# Shaping a nanobody for UDP-N-acetyl-D-mannosamine dehydrogenase

Target, from Pseudogracilibacillus auburnensis (possibly one domain of the enzyme): MPTHVLKRIRDIMREHNIKDISKVGLYGLTYKENVDDTRESPTLQILERMDEHLAFGVKVFDPFVKERIVDHQFKNFEDFINEIEILVIMVGHDHIKNNMELIKDKFILDTRNICTFEGTYKL

Starting binder, a nanobody: QVQLVESGGGLVQPGRSLRLSCAASGYSIKDYRIAWYRQAPGKQRELVASIGSRGRTNYADSVKGRFTISRDNGKNTVYLQMNSLKPEDTAVYYCNVVNRGYWGQGTQVTVSS

Predicted starting complex, target first:
């Protein structure tokens, strides 16, 4: 799973000539929606793999995880969204379902099949 | 329903210019990223340029410096100014509203002596 998500991110970056990994944002740090529990988090596994490949600077946000546990973790969703071009939805919190207006302009990799947009990227 | 109408294609000589338009109807495009793609016969569709809702642009390396994407939200339209056209720019050009999955039928651009 982490390797496949990373491949999809790189494919999207190449397609749109986005060379800076800091334009990629991972949404969700928990193992399931609407909780604050980060045990077995797929996103933490992806971040570990990015570190192994020296791909630093990816941005992270989760509305339920208030404590900073990773580098480049945002507390404010709008600040997070304004800093990225590619949004990777790792967890389908109700929060993002209620904020779909703010993500319309992003290239979206929807790993949770929660977007009703046509033309989003899937795994 | 969103309809996208591309126009401005044609046959031109190398070194000349064309301006493509993508007019959207049935929906406002102001909050969406709009992209131009092209596809030559026997080749995969490739990105040409895109422009975000706040005006941030991306260009394929092969067109950077020659093509300019712009938008006029008041006219619900996106433009592609294509300067210094080369034979390798020959393709059908499509516009797309990102995250809407809608594509126009395309407009043919042919660059030939």
């Amino acid at each position: 799973m982490p390797t496949h998500v990373l491949k999809r991110i790189r494919d999207i970056m190449r397609e749109h000539n986005i060379k800076d990994i800091s334009k990629v944002g991972l949404y969700g740090l928990t193992y399931k929606e609407n909780v604050d529990d980060t045990r077995e988090s797929p996103t933490l596994q992806i971040l570990e793999r990015m570190d192994e490949h020296l791909a630093f600077g990816v941005k992270v946000f989760d509305p339920f995880v208030k404590e900073r546990i990773v580098d480049h973790q945002f507390k404010n969703f709008e600040d997070f969204i304004n800093e990225i071009e590619i949004l990777v939805i790792m967890v389908g919190h109700d929060h993002i379902k209620n904020n779909m207006e703010l993500i319309k302009d992003k290239f979206i990799l929807d790993t949770r099949n929660i977007c009703t947009f046509e033309g989003t990227y899937k795994l | 329903q969103v309809q996208l109408v591309e126009s401005g294609g044609g046959l031109v000589q190398p070194g000349r210019s064309l301006r493509l338009s993508c007019a959207a109807s049935g929906y406002s495009i102001k909050d969406y990223r709009i992209a131009w793609y092209r596809q030559a016969p026997g080749k995969q569709r490739e990105l040409v340029a895109s422009i975000g809702s706040r005006g941030r642009t991306n260009y394929a390396d092969s067109v950077k410096g020659r093509f300019t994407i712009s938008r006029d939200n008041g006219k619900n339209t996106v433009y592609l100014q294509m300067n210094s056209l080369k034979p390798e720019d020959t393709a059908v050009y499509y516009c797309n509203v990102v995250n809407r999955g809608y594509w126009g039928q395309g407009t043919q651009v042919t660059v030939s002596s």

The binder's CDR1 sits against target Lys104, CDR2 reaches Asn82, Glu85 and Asp105, and CDR3 lies along Phe107, Phe117 and Glu118. Its framework meets the target between Glu15 and Lys19. Numbering is sequential along each chain rather than by an antibody scheme, and all mutations are in the binder.

The structures here are models, so every effect on binding is a prediction, not a measurement.

## Round 1

Arg100 makes a backbone hydrogen bond with target Glu118, while Gly101 grazes target Glu118 and Gly119. What follows from Arg100 to Lys with Gly101 to Leu?

Prediction: Computed binding goes down sharply, and the model finds no reliable pose. Lysine keeps the charge, so bulk replacing a flexible glycine is a plausible cause, but the mutations are not separated.

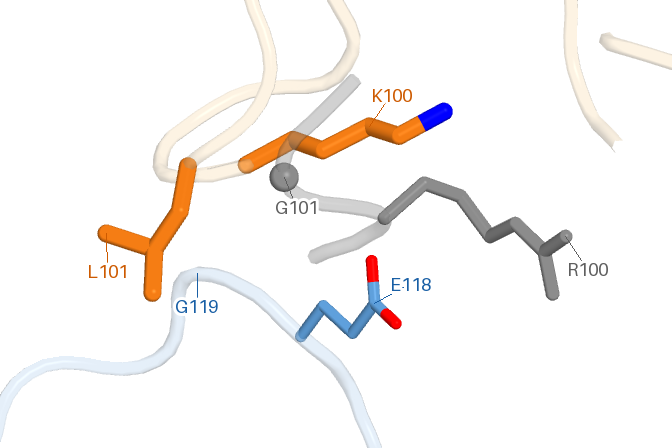
Arg100 to Lys and Gly101 to Leu, overlaid on the earlier pose near target Glu118 and Gly119, with old side chains gray, new ones orange and target residues blue. Throughout, dashed lines are the polar contacts of just the one model drawn; a bond that most other predictions lack is treated as absent in the text.

## Round 2

Asp31 rests on target Lys104 and forms a salt bridge with it. How does the starting design take Asp31 to Ser together with Gly101 to Gln?

Prediction: It is far less likely to bind, by the model, which cannot place it with confidence. Either the lost charge or another side chain at 101 could be responsible.

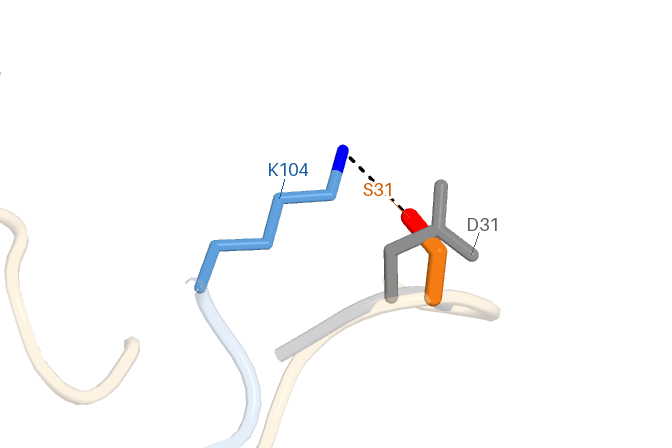
Asp31 to Ser, beside target Lys104.

## Round 3

Ser53 hydrogen-bonds to target Asp105 through both side chain and backbone, and Arg100 pairs with the backbone of target Glu118. What about Ser53 to Gly plus Arg100 to Met?

Prediction: Predicted affinity increases, and this becomes the running best. Both new residues make only faint contact. However, binder Arg33 now lies against target Asp105, bonding to that residue's backbone instead of through its own, and binder Arg54 bonds to the backbone of target Leu102. Glycine may let these neighbors settle closer, though neither mutation can be credited alone.

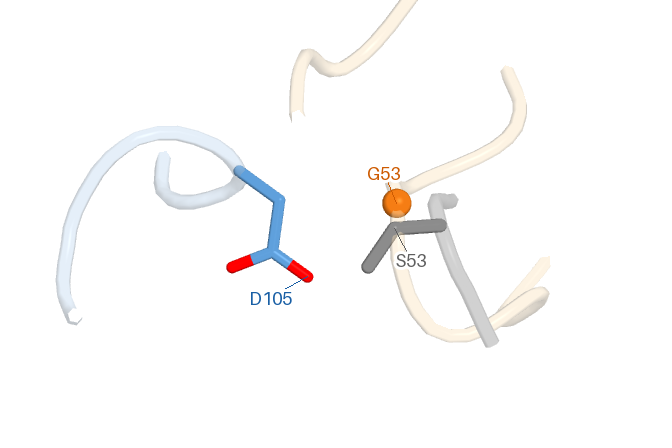
Ser53 to Gly, beside target Asp105.

## Round 4

Val98 sits against target Phe107. What does Val98 to Leu do?

Prediction: The variant is predicted to bind worse. Leucine still meets Phe107, but binder Arg54 loses its bond to target Leu102, and binder Arg56 trades its salt bridge with target Glu85 for a bond to Asn82's backbone. The longer side chain may shift how the binder sits.

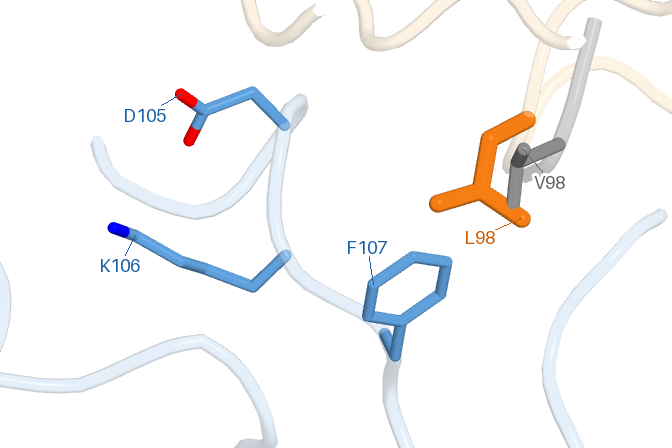
Val98 to Leu, near target Asp105, Lys106 and Phe107.

## Round 5

Tyr32 leans on target Lys104. Asn99 hydrogen-bonds to the backbone of target Lys104 and Lys106, touches Ile108 and Phe117, and pairs its own backbone with Glu118 and Gly119. How do Tyr32 to Val and Asn99 to Arg fare together?

Prediction: Predicted affinity decreases steeply, with no dependable pose. Valine may be too short to reach Lys104, and arginine may fit poorly among lysines and hydrophobic residues.

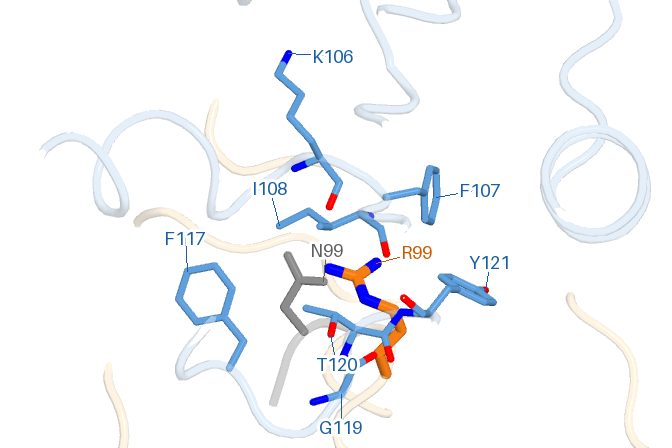
Asn99 to Arg, overlaid on the earlier pose near target Lys106, Ile108 and Phe117.

## Round 6

Asn58, in CDR2, forms a hydrogen bond with target Glu85. What is the effect of Asn58 to Leu?

Prediction: Computed binding goes up, and Leu58 joins the running best. It nestles against target Ile18 and Phe107. Binder Arg33 forms a salt bridge with Glu85 while releasing the backbone of target Asp105. Leucine probably covers a hydrophobic patch, and Glu85 still has polar partners.

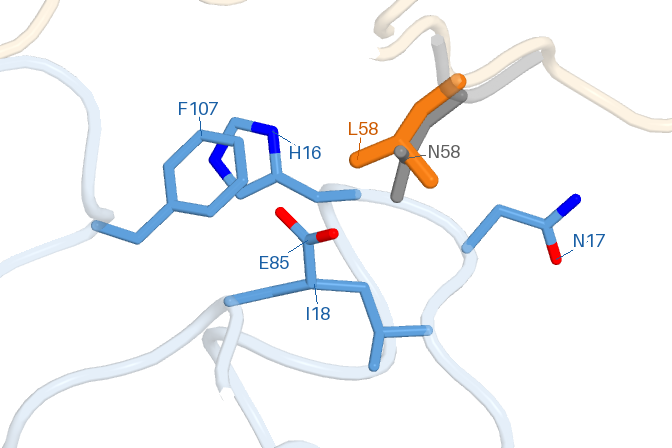
Asn58 to Leu, near target Ile18, Glu85 and Phe107.

## Round 7

Arg54 forms a salt bridge and a backbone hydrogen bond with target Asp105 and bonds to Leu102's backbone, though it lies near positive Lys106. Tyr59 bonds through its backbone to target Asn17. What happens with Arg54 to Asn and Tyr59 to Asn?

Prediction: This pair is predicted to bind much worse. Asn59 keeps the backbone bond, whereas Asn54 only brushes Asp105 and Lys106. Losing arginine's reach and charge is the likelier cause, although it is not tested alone.

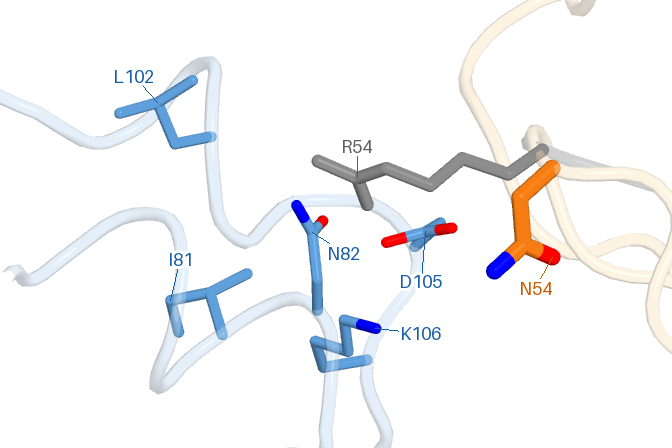
Arg54 to Asn, near target Asn82, Leu102, Asp105 and Lys106.

## Round 8

Asn99 bonds to the backbone of target Lys104 and Lys106 while lying against Ile108, Phe117 and Thr120. How does Asn99 to Leu compare?

Prediction: The design is more likely to bind, by the model, and takes over as the running best. Leu99 gives up the side-chain hydrogen bonds, fits against target Lys104, Ile108 and Phe117, and retains the backbone pairing with Glu118 and Gly119. Binder Arg33 and Arg56 also gain bonds to the target backbone at Asp105 and Asn82, respectively. This largely hydrophobic pocket seems to suit leucine better than a similarly sized amide.

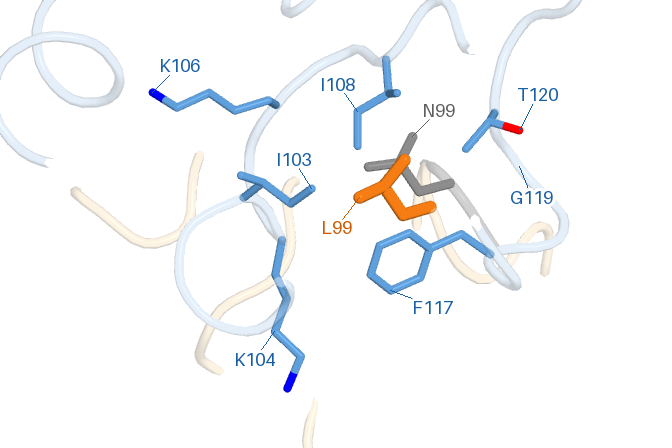
Asn99 to Leu, near target Lys104, Ile108 and Phe117.

## Round 9

Leu58 touches target Ile18 and Phe107. What comes of Leu58 to Val?

Prediction: Predicted affinity decreases. Valine contacts target Asn17 instead, and is probably too short to cover the hydrophobic patch.

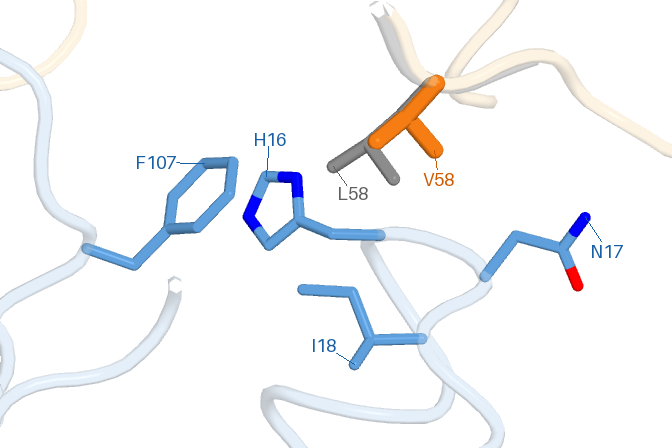
Leu58 to Val, near target Asn17, Ile18 and Phe107.

## Round 10

With Leu58 still against target Ile18 and Phe107, what does Leu58 to Phe do?

Prediction: Computed binding goes down. The ring keeps Ile18 but exchanges Phe107 for charged Glu85. Shape therefore appears to matter here as well as hydrophobicity.

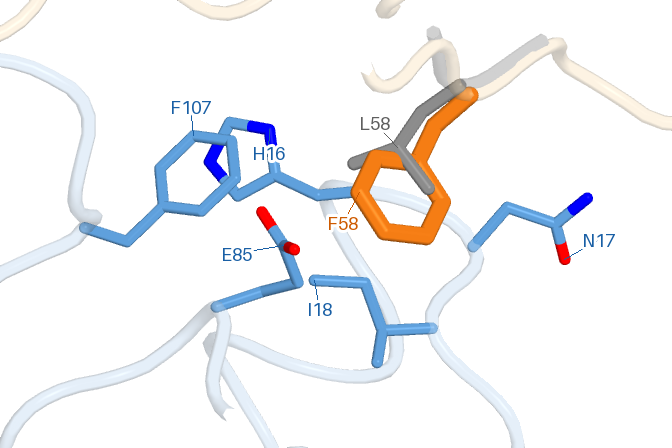
Leu58 to Phe, near target Ile18, Glu85 and Phe107.

## Round 11

Tyr32 rests on target Lys104. How does Tyr32 to Ile fare by itself?

Prediction: The variant is far less likely to bind, by the model. Isoleucine hardly reaches Lys104, binder Asp31 also slips off that lysine, and binder Arg33 loses its bond to the backbone of target Asp105. The broad tyrosine ring probably helps seat all of CDR1.

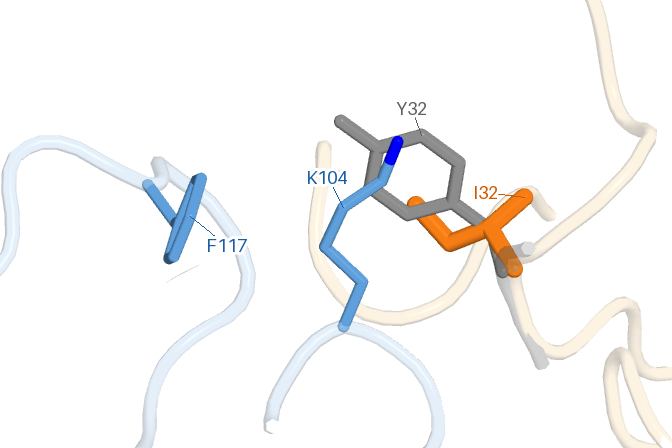
Tyr32 to Ile, near target Lys104 and Phe117.

## Round 12

Asp31 now touches target Lys104 but also lies near the like charge of target Glu101. Leu58 covers target Ile18 and Phe107. What about Asp31 to Thr with Leu58 to Asn?

Prediction: The combination is predicted to bind worse. Thr31 keeps the Lys104 contact without the charge conflict. Asn58 leaves the hydrophobic patch to bond with target Glu85 again, and binder Arg33 loses its salt bridge there. Reversing round 6 could explain the drop, so threonine's own effect is unknown.

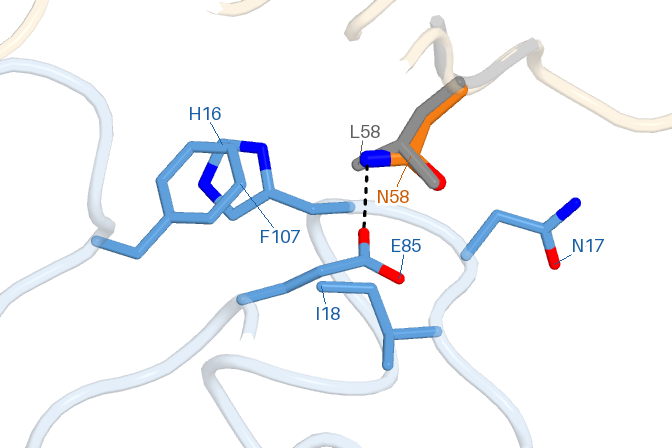
Leu58 to Asn, near target Ile18, Glu85 and Phe107.

## Round 13

Ser50 is at the fringe of target Phe107, and Gly53 now makes a backbone hydrogen bond to target Asp105. What follows from Ser50 to Asn and Gly53 to Ala?

Prediction: Predicted affinity decreases. Asn50 makes little contact. Ala53 keeps the bond and presses against Asp105, but binder Arg54 loses its bonds to target Asp105 and Leu102. The added methyl group may hold the loop away, though Asn50 could contribute.

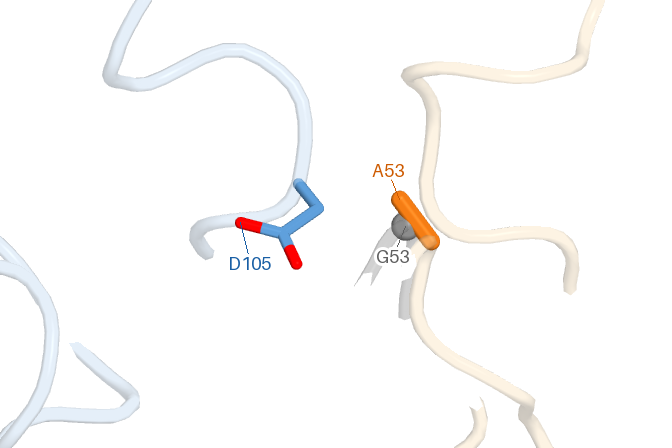
Gly53 to Ala, beside target Asp105.

## Round 14

Tyr32 lies against target Lys104, and Gly101 skims target Gly119. What do Tyr32 to Arg and Gly101 to Phe bring?

Prediction: Computed binding goes down by a wide margin, and no trustworthy pose emerges. Arginine could repel Lys104, while phenylalanine could crowd or stiffen CDR3.

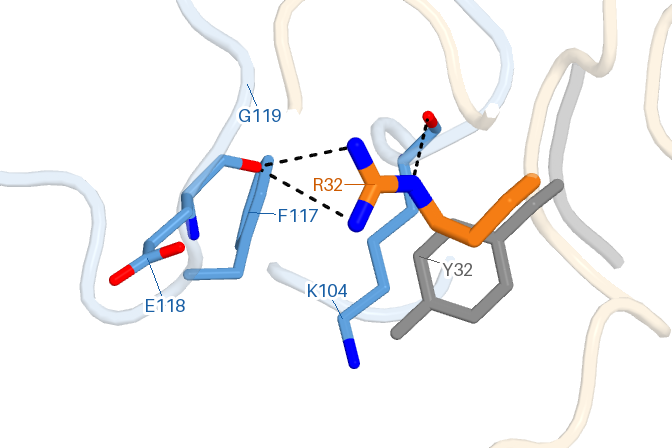
Tyr32 to Arg, near target Lys104, Phe117, Glu118 and Gly119.

## Round 15

Val98 remains against target Phe107. What happens with Val98 to Trp?

Prediction: The design is predicted to bind much worse. Tryptophan touches target His16 and Tyr121 as well as Phe107, but binder Tyr37 loses its hydrogen bond to target Glu15. The large ring may wedge the surfaces apart despite its extra contacts.

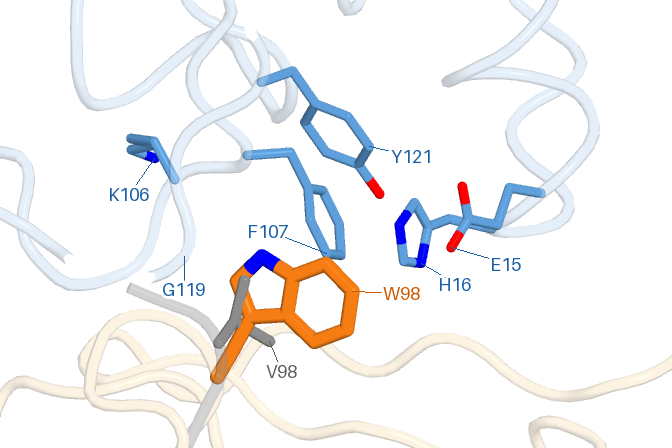
Val98 to Trp, near target Glu15, His16, Phe107 and Tyr121.

## Round 16

At the same contact with target Phe107, what does Val98 to Arg do?

Prediction: Binding is less likely, by the model. Arginine keeps Phe107 and hydrogen-bonds to target Tyr121, but binder Leu99 loses its backbone bond with target Gly119. As with leucine and tryptophan, a side chain larger than valine seems to disturb contacts elsewhere.

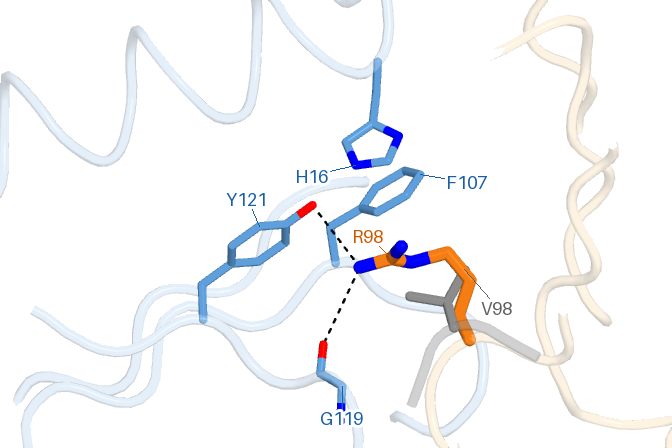
Val98 to Arg, near target Phe107, Gly119 and Tyr121.

## Round 17

Leu99 sits among target Lys104, Ile108 and Phe117, its backbone paired with Glu118 and Gly119. What is the effect of Leu99 to Arg?

Prediction: Predicted affinity decreases greatly, and the model settles on no convincing pose. A long, positive side chain probably cannot be accommodated in a hydrophobic pocket flanked by lysines. This mutation may also account for round 5.

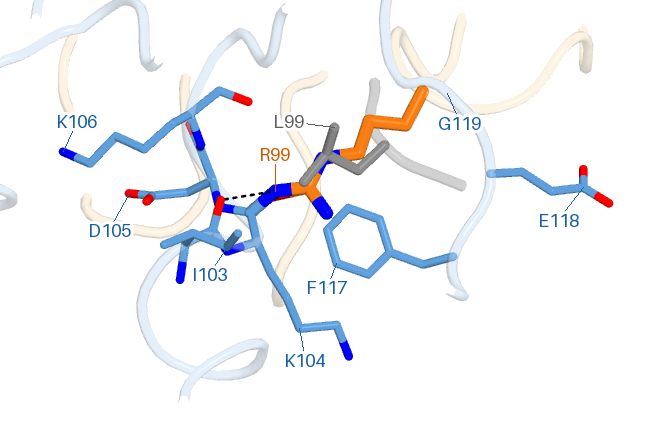
Leu99 to Arg, overlaid on the earlier pose near target Lys104, Lys106 and Phe117.

## The best design

The round 8 design is the best overall, carrying Ser53 to Gly, Asn58 to Leu, Asn99 to Leu and Arg100 to Met. It is predicted to bind far better than the start, with a confidently modeled interface.

Final sequence: QVQLVESGGGLVQPGRSLRLSCAASGYSIKDYRIAWYRQAPGKQRELVASIGGRGRTLYADSVKGRFTISRDNGKNTVYLQMNSLKPEDTAVYYCNVVLMGYWGQGTQVTVSS

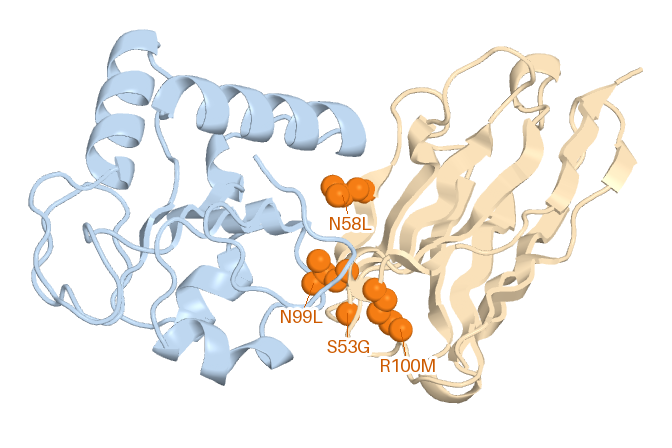
The final complex, with the target pale blue, the binder pale orange and side chains that differ from the start as orange spheres.

## What this target wants

The predictions favor well-fitted hydrophobic side chains: binder Leu58 against target Ile18 and Phe107, compact Val98 on Phe107, and Leu99 against Ile108 and Phe117, with its backbone paired to Glu118 and Gly119. They also favor the ring of binder Tyr32 on target Lys104.

Around these, binder Arg33 and Arg56 pair with target Glu85, and Arg54 with Asp105, while framework Tyr37, Leu47 and Asp61 hold the stretch from target Glu15 to Lys19. Binder Gly53 and Met100 are favored as a pair, with glycine probably leaving room beside Asp105.

The models argue against larger residues at binder position 98, arginine at 99, valine or phenylalanine at 58, and the tested replacements of Tyr32. Keeping binder Arg54 and Gly101 also looks prudent, although they only ever change alongside another residue.